Design review of a minibinder against a Brevundimonas DUF2267 protein

The target is a DUF2267 domain-containing protein from Brevundimonas. Its site is a largely helical, hydrophobic surface that also includes a short loop and several charged side chains.

Target sequence: MSPQTQPTLTFDTLIARAAEAVDLTPGQVRAALTGALGLLDKHADRGPLADLYAALPGAEHAAGSPEARPRGGGLFGGLMKSAGGVSGAAIADAMGALDGMKRIGVDKDDLKRLLPVAREQVTQATGQDLLGDVIRTVPGVGPMLGG

Starting minibinder, 71 residues: MREIYEDFMRKFRNARSSDEQFDAAEEFFRRAAKERLRRALNGEHDEDEEEVERYFTTGFAAFITALFFPN

This is the structural model for those sequences.
């Protein structure tokens, strides 16, 4: 196996490769990965996020874009945000993201296929599980993985 | 809220796949939102908000884990 001198993966090329791998359109994959990055940018630690962004040009811009923000969210998303409190925002974000994906034809089964593939492709391109490192900093995830 | 969370954790711990883990977390989100609506409509504001935040933190973590780490 060659050393880690392979071509640089970018957010755009990740979208194209993942779309082929999971049989979704590039537009669907862009929306899903952008939404996922938005959630992670809000809830994960800055250090591992910076490492991911450095290794995946375009990702930081996408994570900060209006397209990364949950859209709609329905009654339950709005309710969790309006009830607000200490912890409702994360769940509201997740529910809003799922609703937004469903509107463009991306259901939970698509996401469960897509997101691990994207994680693997980042690992293959960089030699490190950079996306996994980000996810492990989300509060509570570490114990879940030890499982 | 505690009963809803405990039911979620039982389903999550007993899940045989990340699909079942995701379904448990999604169900938790729906039930939690419904319960918060019911309490709001009834004027009930007596939940321990730190405890609820811990439950929601765990639920969100479970959701993220189920999506990115298949088994």
């Amino acid at each position: 196996m060659s050393p880690q001198t392979q071509p640089t993966l970018t957010f755009d090329t990740l979208i194209a490769r993942a779309a082929e791998a999971v049989d979704l359109t590039p537009g669907q994959v862009r929306a899903a990965l952008t939404g996922a990055l938005g959630l992670l940018d809000k809830h994960a630690d800055r250090g591992p996020l910076a490492d991911l962004y450095a290794a995946l040009p375009g990702a930081e811009h996408a994570a900060g874009s209006p397209e990364a923000r949950p859209r709609g969210g329905g009654l339950f998303g709005g309710l969790m945000k309006s009830a607000g409190g200490v912890s409702g925002a994360a769940i509201a974000d997740a529910m809003g993201a799922l609703d937004g994906m469903k509107r463009i034809g991306v259901d939970k089964d698509d996401l469960k296929r897509l997101l691990p593939v994207a994680r693997e492709q980042v690992t293959q391109a960089t030699g490190q599980d950079l996306l996994g490192d980000v996810i492990r900093t989300v509060p509570g995830v570490g114990p879940m993985l030890g499982g | 809220m505690r009963e809803i969370y405990e039911d979620f954790m039982r389903k999550f711990r007993n899940a045989r796949s990340s699909d079942e883990q995701f379904d448990a977390a999604e169900e938790f989100f729906r039930r939690a939102a419904k319960e918060r609506l019911r309490r709001a409509l009834n004027g009930e504001h007596d939940e321990d908000e730190e405890e609820v935040e811990r439950y929601f933190t765990t639920g969100f973590a479970a959701f993220i884990t189920a999506l990115f780490f298949p088994n």

The binder engages mainly through helices 2 and 3, which cover target residues F76 to L98, K108 to R119, and L131 to L145. All structures and binding outcomes here are computed, and none is measured. Each candidate is made from and compared with the baseline, the best design so far. Mutations always refer to the binder.

1. E53→D + F56→M + L67→E comes out far behind the starting design in the prediction. No reliable binding arrangement emerges, so only the old contacts offer clues. Binder E53 rests on target S87, F56 on target M80, S87, G88 and I91, and L67 on target L111 and L115. Placing a carboxylate against leucines is plausibly costly, though losing the aromatic ring may also matter.

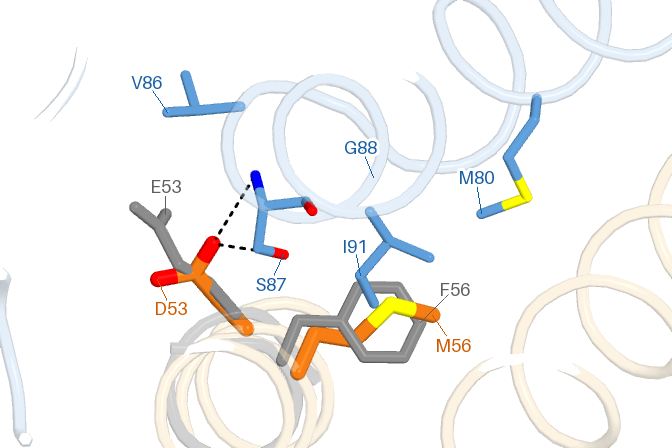
F56→M and E53→D near target M80, S87 and I91, with old side chains in gray, new ones in orange and target residues in blue. Here and below, any dashes link polar atoms that lie close in one sampled model; the description keeps to bonds found in a majority of the models.

2. A33→K + A62→E + F63→T is predicted to be severely damaging, and the binder cannot be placed with confidence. All three original side chains meet nonpolar partners: A33 faces target F76 and M80, A62 target M144, and F63 target A94 and L98. Charged or polar replacements probably suit these surfaces poorly, but their effects cannot be separated.

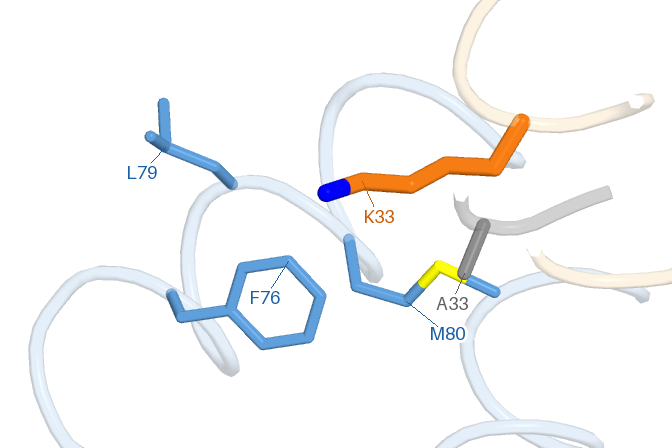
A33→K beside target F76, L79 and M80.

3. With L67→M alone, predicted affinity decreases. Methionine keeps the contacts with target L111 and L115, and binder E53 even gains a hydrogen bond to the backbone of target S87. The contacts do not explain the loss, though branched leucine may fit here better than a flexible, unbranched chain.

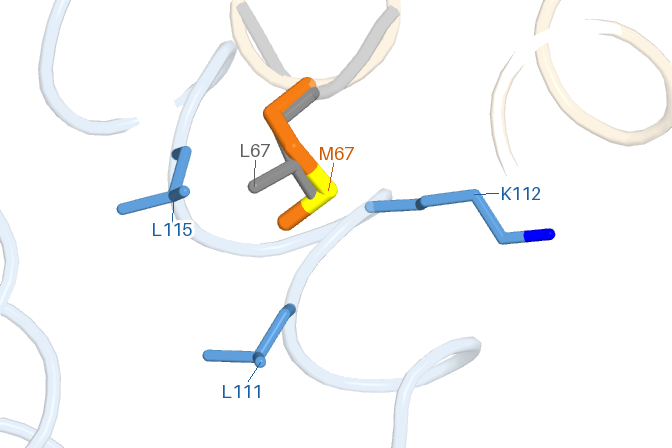
L67→M with target L111, K112 and L115.

4. F28→H + V52→S is expected to hurt badly, and the modelled complex is too uncertain to read. Binder F28 only grazes target I91, and binder V52 has no consistent target partner. Both mutations make hydrophobic positions more polar, so they may disturb the binder's own packing.

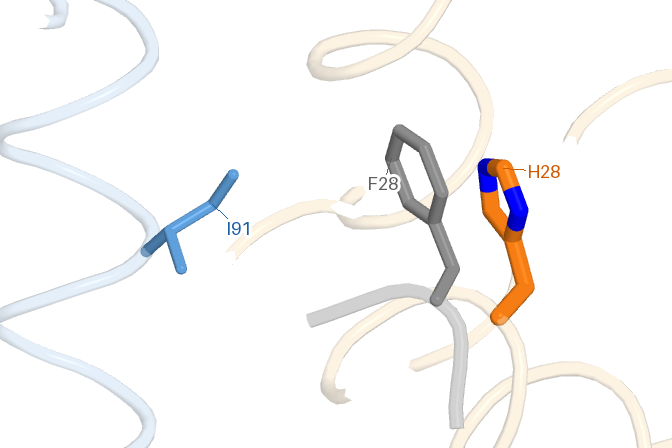
F28→H near target I91.

5. R36→Y + L37→V + D48→P comes out behind in the prediction. Where arginine only brushes target A83, tyrosine lies against target M80 and G84. Valine keeps target L79 and adds F76 and M80, while binder L41 also reaches target L79. These added contacts do not account for the setback. Binder position 48 stays off the interface, but proline there could strain its loop.

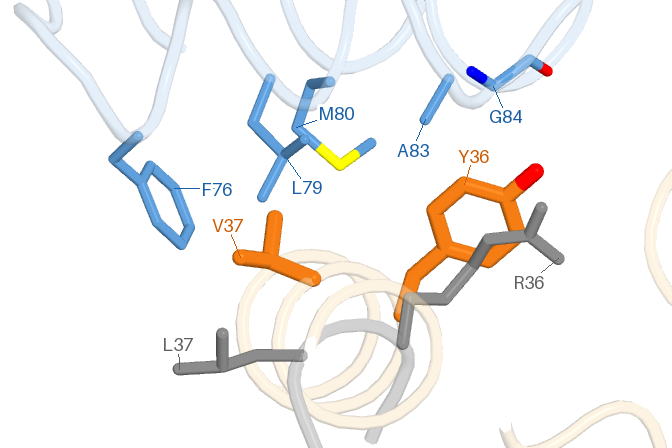
R36→Y and L37→V with target F76, L79, M80, A83 and G84.

6. F29→M is predicted to stabilize the complex and becomes the baseline. The phenylalanine contacts target I91, A94 and M95, and methionine keeps the first two. Nearby, binder R30 gains target M95, binder L37 gains target F76, and binder R36 hydrogen-bonds to the backbone of target A83. A slimmer, flexible side chain may let helix 2 settle better, although packing is lost between binder D19 and target K112 and between binder I64 and target I135.

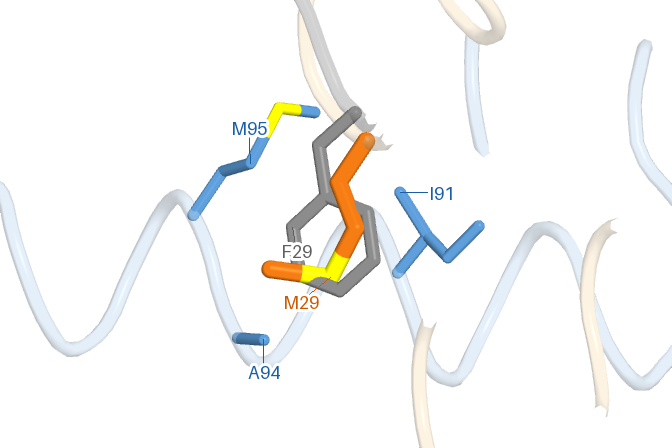
F29→M against target I91, A94 and M95.

7. A33→I + A62→Q is predicted to destabilize the complex. Isoleucine adds target F76 and I91 to alanine's partners, M80 and M95. Glutamine still touches target M144, but binder F12 loses its contact with that methionine. Either larger side chain could be crowding a close approach between the proteins.

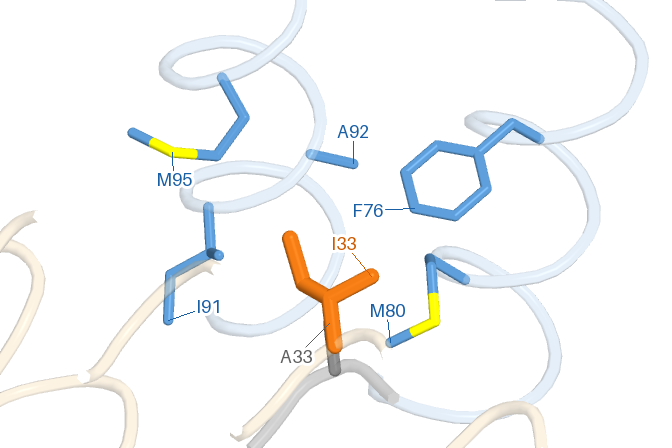
A33→I among target F76, M80, I91 and M95.

8. For R36→Y + E53→R, predicted affinity increases, and both mutations are carried forward. Tyrosine preserves arginine's packing and hydrogen bond at target A83. Binder position 53 shifts its packing from target S87 to G84, while hydrogen-bonding to S87 through the backbone. Binder D19 also regains its packing with target K112. These modest changes do not reveal which mutation helps.

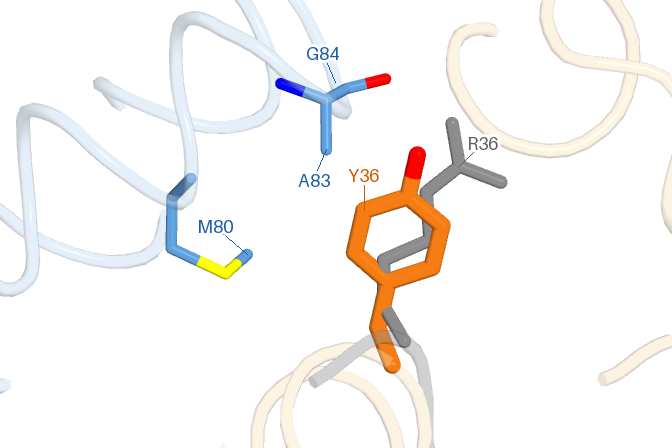
R36→Y beside target M80, A83 and G84.

9. M29→F + R30→K + F56→K falls far behind in the prediction, with no dependable placement on the target. The candidate undoes the favorable methionine and alters binder R30, which lies on target M95 and forms a salt bridge with target D99. The likeliest main cost is lysine at binder position 56, which puts a charge where a ring covers target M80, G88 and I91.

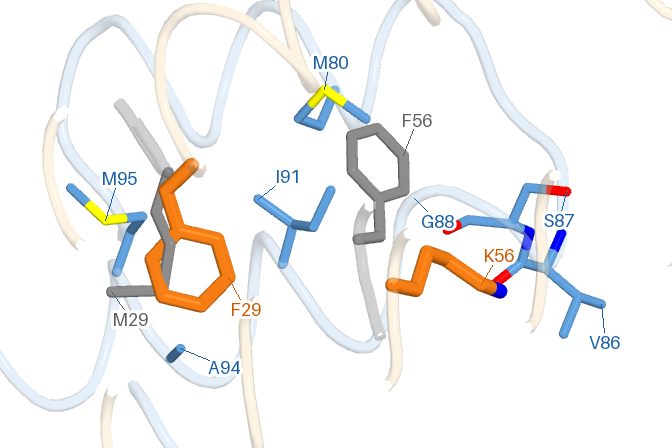
F56→K and M29→F with target M80, S87, I91, A94 and M95.

10. G59→A + T65→I is predicted to be strongly damaging. Isoleucine adds target V141 to threonine's partners, M144 and L145, while binder position 59 has no steady partner in either form. Elsewhere the interface shifts: binder F22 trades target L98 for M101, and binder M29 trades target I91 for L98. An added methyl at position 59 might displace the binder's helices, but this pair does not isolate the cause.

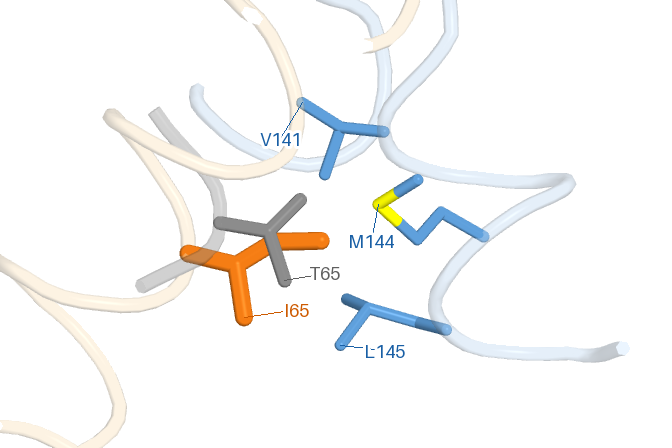
T65→I beside target V141, M144 and L145.

11. A33→S + A40→V + T65→I comes out ahead in the prediction and is the new baseline. Serine keeps target M80 but gives up M95, which binder M29 picks up. Valine just reaches target A83, and isoleucine again covers target V141, M144 and L145, a sensible nonpolar match. Since T65→I appears here too, G59→A becomes the likelier cause of the previous loss.

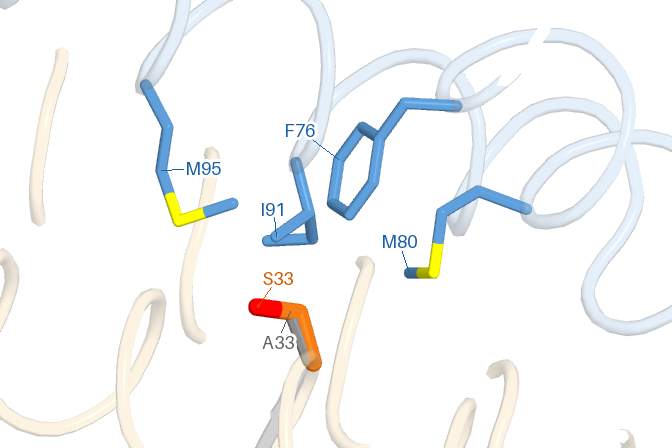
A33→S with target F76, M80, I91 and M95.

12. Predicted affinity decreases sharply with F56→I + G59→P. Isoleucine touches target V86 and I91, giving up the ring's contacts with M80, S87 and G88. Proline loses glycine's faint contact with target I91 and probably distorts helix 3. Helix 2 also loses contacts, including the hydrogen bond from binder Y36 to target A83, which suggests a wider misfit.

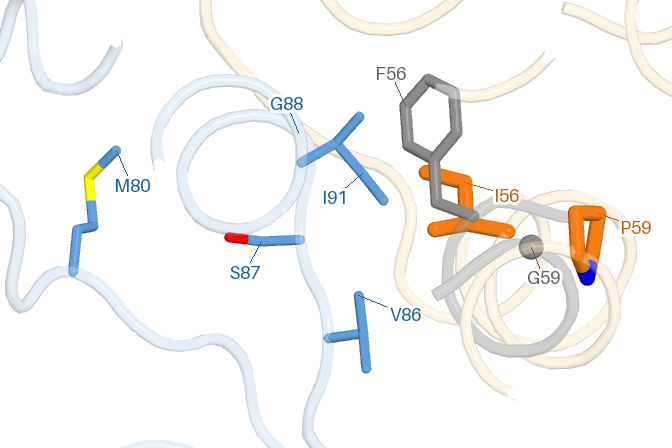
F56→I and G59→P near target M80, V86, S87, G88 and I91.

13. M29→L + R30→Q is expected to hurt. Leucine holds target I91 and M95 but misses A94. Neutral glutamine loses the salt bridge to target D99 and most of the contact with M95, and binder E26 slips off target L98. Either the lost charge pair or the changed shape at binder position 29 could be responsible.

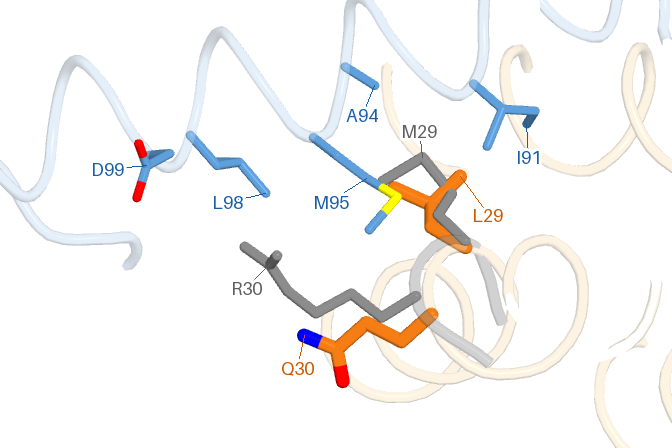
M29→L and R30→Q with target I91, A94, M95 and D99.

14. M9→R + L37→V + I64→L is predicted to be advantageous, and all three mutations join the baseline. Binder position 9 remains off the interface, and valine keeps leucine's contacts with target F76, L79 and M80. Binder L64 retains target I135 and adds V138, while binder L67 and F69 gain target K112 and G132, respectively. Better seating of the end of helix 3 is plausible, though no single mutation can be credited.

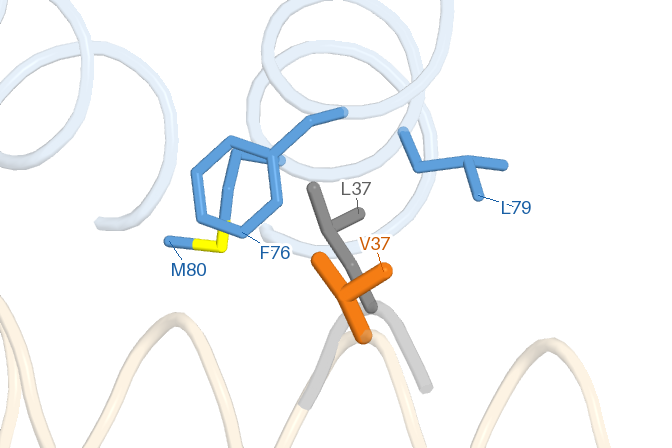
L37→V against target F76, L79 and M80.

15. R13→E + H45→P + G59→A comes out behind in the prediction. Binder positions 13 and 45 make no lasting target contact before or after, and alanine skims target I91 just as glycine does. The contacts offer no explanation, although the result again fits a preference for glycine at binder position 59.

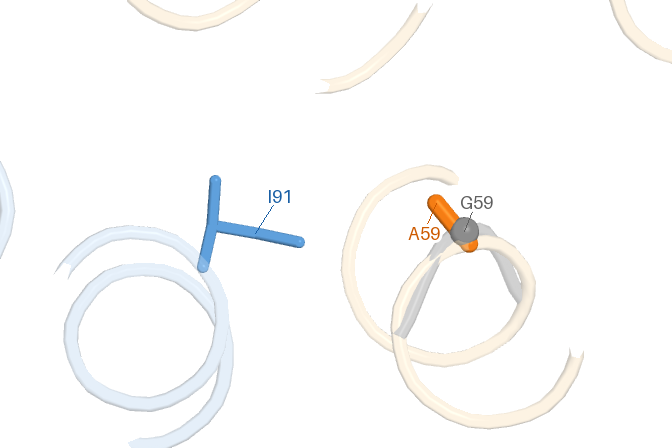
G59→A near target I91.

16. D19→S + S33→A + K34→A is predicted to be tolerated, with about the same outcome, so the baseline stands. At binder position 19, serine replaces a salt bridge to target K112 with a hydrogen bond and removes a like charge near target D109, effects that may cancel. Binder A33 adds target M95 to F76 and M80, and binder position 34 stays at the fringe of target F76.

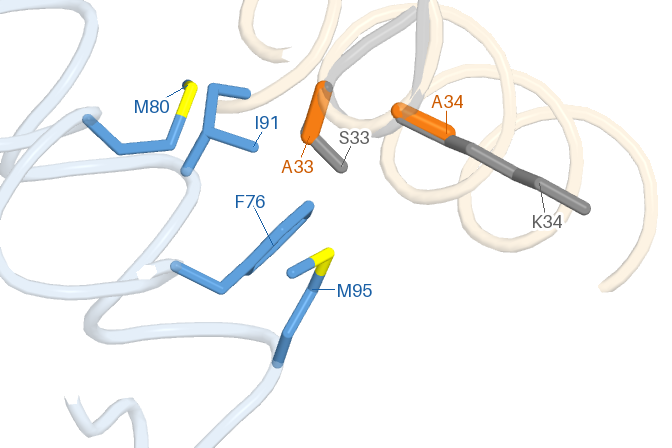
S33→A and K34→A with target F76, M80 and M95.

17. F22→D + T57→A + F60→V is predicted to destabilize the complex greatly. Aspartate forms salt bridges with target K108 and K112 but loses L98. Alanine retains little of threonine's contact with target P139. Valine reaches only target A90 and I91, where the ring spans H43, A90, A94 and V138. Binder F63, L64 and L67 lose contacts too, so the new charge pairs apparently cannot make up for the lost packing.

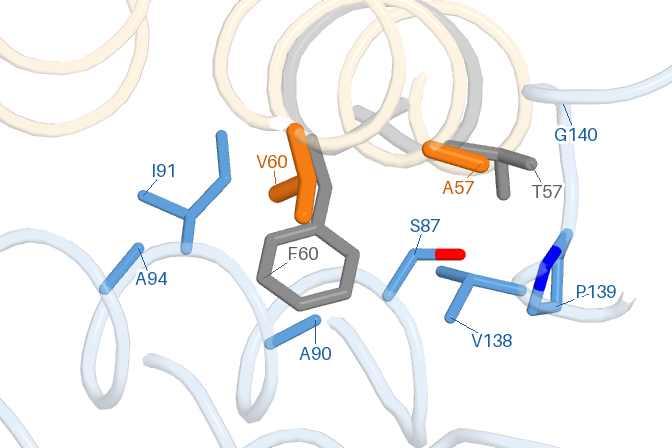
F60→V and T57→A with target A90, I91, A94, V138 and P139.

18. S33→G + Y36→F + R53→E leaves predicted affinity about level, and the baseline is kept. Glycine has only a light touch on target F76 and M80. Phenylalanine preserves tyrosine's packing against target M80, A83 and G84 without its hydrogen bond, and glutamate loses the backbone hydrogen bond to target S87. Neither bond appears essential in this combination.

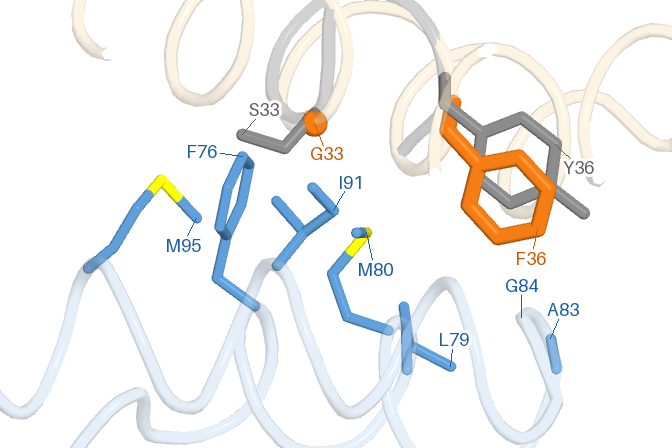
Y36→F and S33→G with target F76, M80, A83 and G84.

The best design overall is candidate 14, which comes out far ahead of the start in the prediction and has a confidently modelled interface. It carries M9→R + F29→M + A33→S + R36→Y + L37→V + A40→V + E53→R + I64→L + T65→I.

Final sequence: MREIYEDFRRKFRNARSSDEQFDAAEEFMRRASKEYVRRVLNGEHDEDEEEVRRYFTTGFAAFLIALFFPN

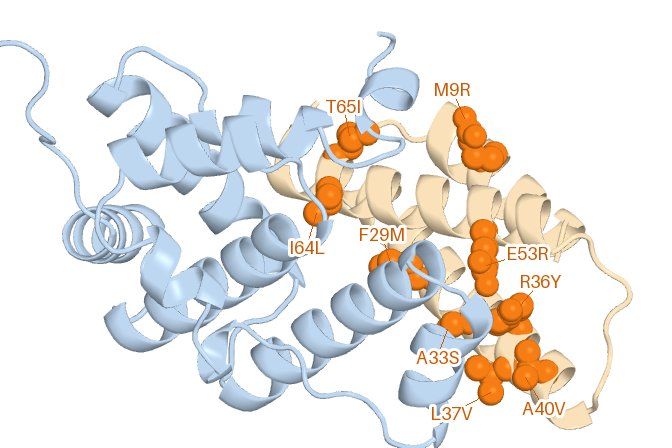
The whole final complex, with the target in pale blue, the binder in pale orange and side chains that differ from the start as orange spheres.

The predictions favor a broad hydrophobic face on the binder. On helix 3, that means aromatic F56 against target M80 and I91, F60 between target H43 and V138, and F63 against target A94 and L98, supported by binder F22 on helix 2. Every candidate replacing one of these rings falls far behind, though always alongside other mutations. Binder L64 and I65 give aliphatic cover to the target from I135 to L145, and leucine is preferred to methionine at binder position 67. Binder F68 and F69 extend the interface, but no candidate varies them.

On binder helix 2, the predictions favor methionine over phenylalanine at 29, the only gain isolated to one mutation. They also favor a small residue at 33, and accept either aromatic ring tried at 36 and valine at 37. The best design keeps complementary charges at the edges, with binder R30 facing target D99 and binder D23 and E26 facing target K108, while binder positions 19 and 53 appear more permissive. The patterns to avoid are charges on the nonpolar face, extra bulk at 33 or 62, polar replacements at 28 and 52, and replacing G59. New prolines appear only in candidates that fall behind, and added contacts alone are no assurance of higher predicted affinity.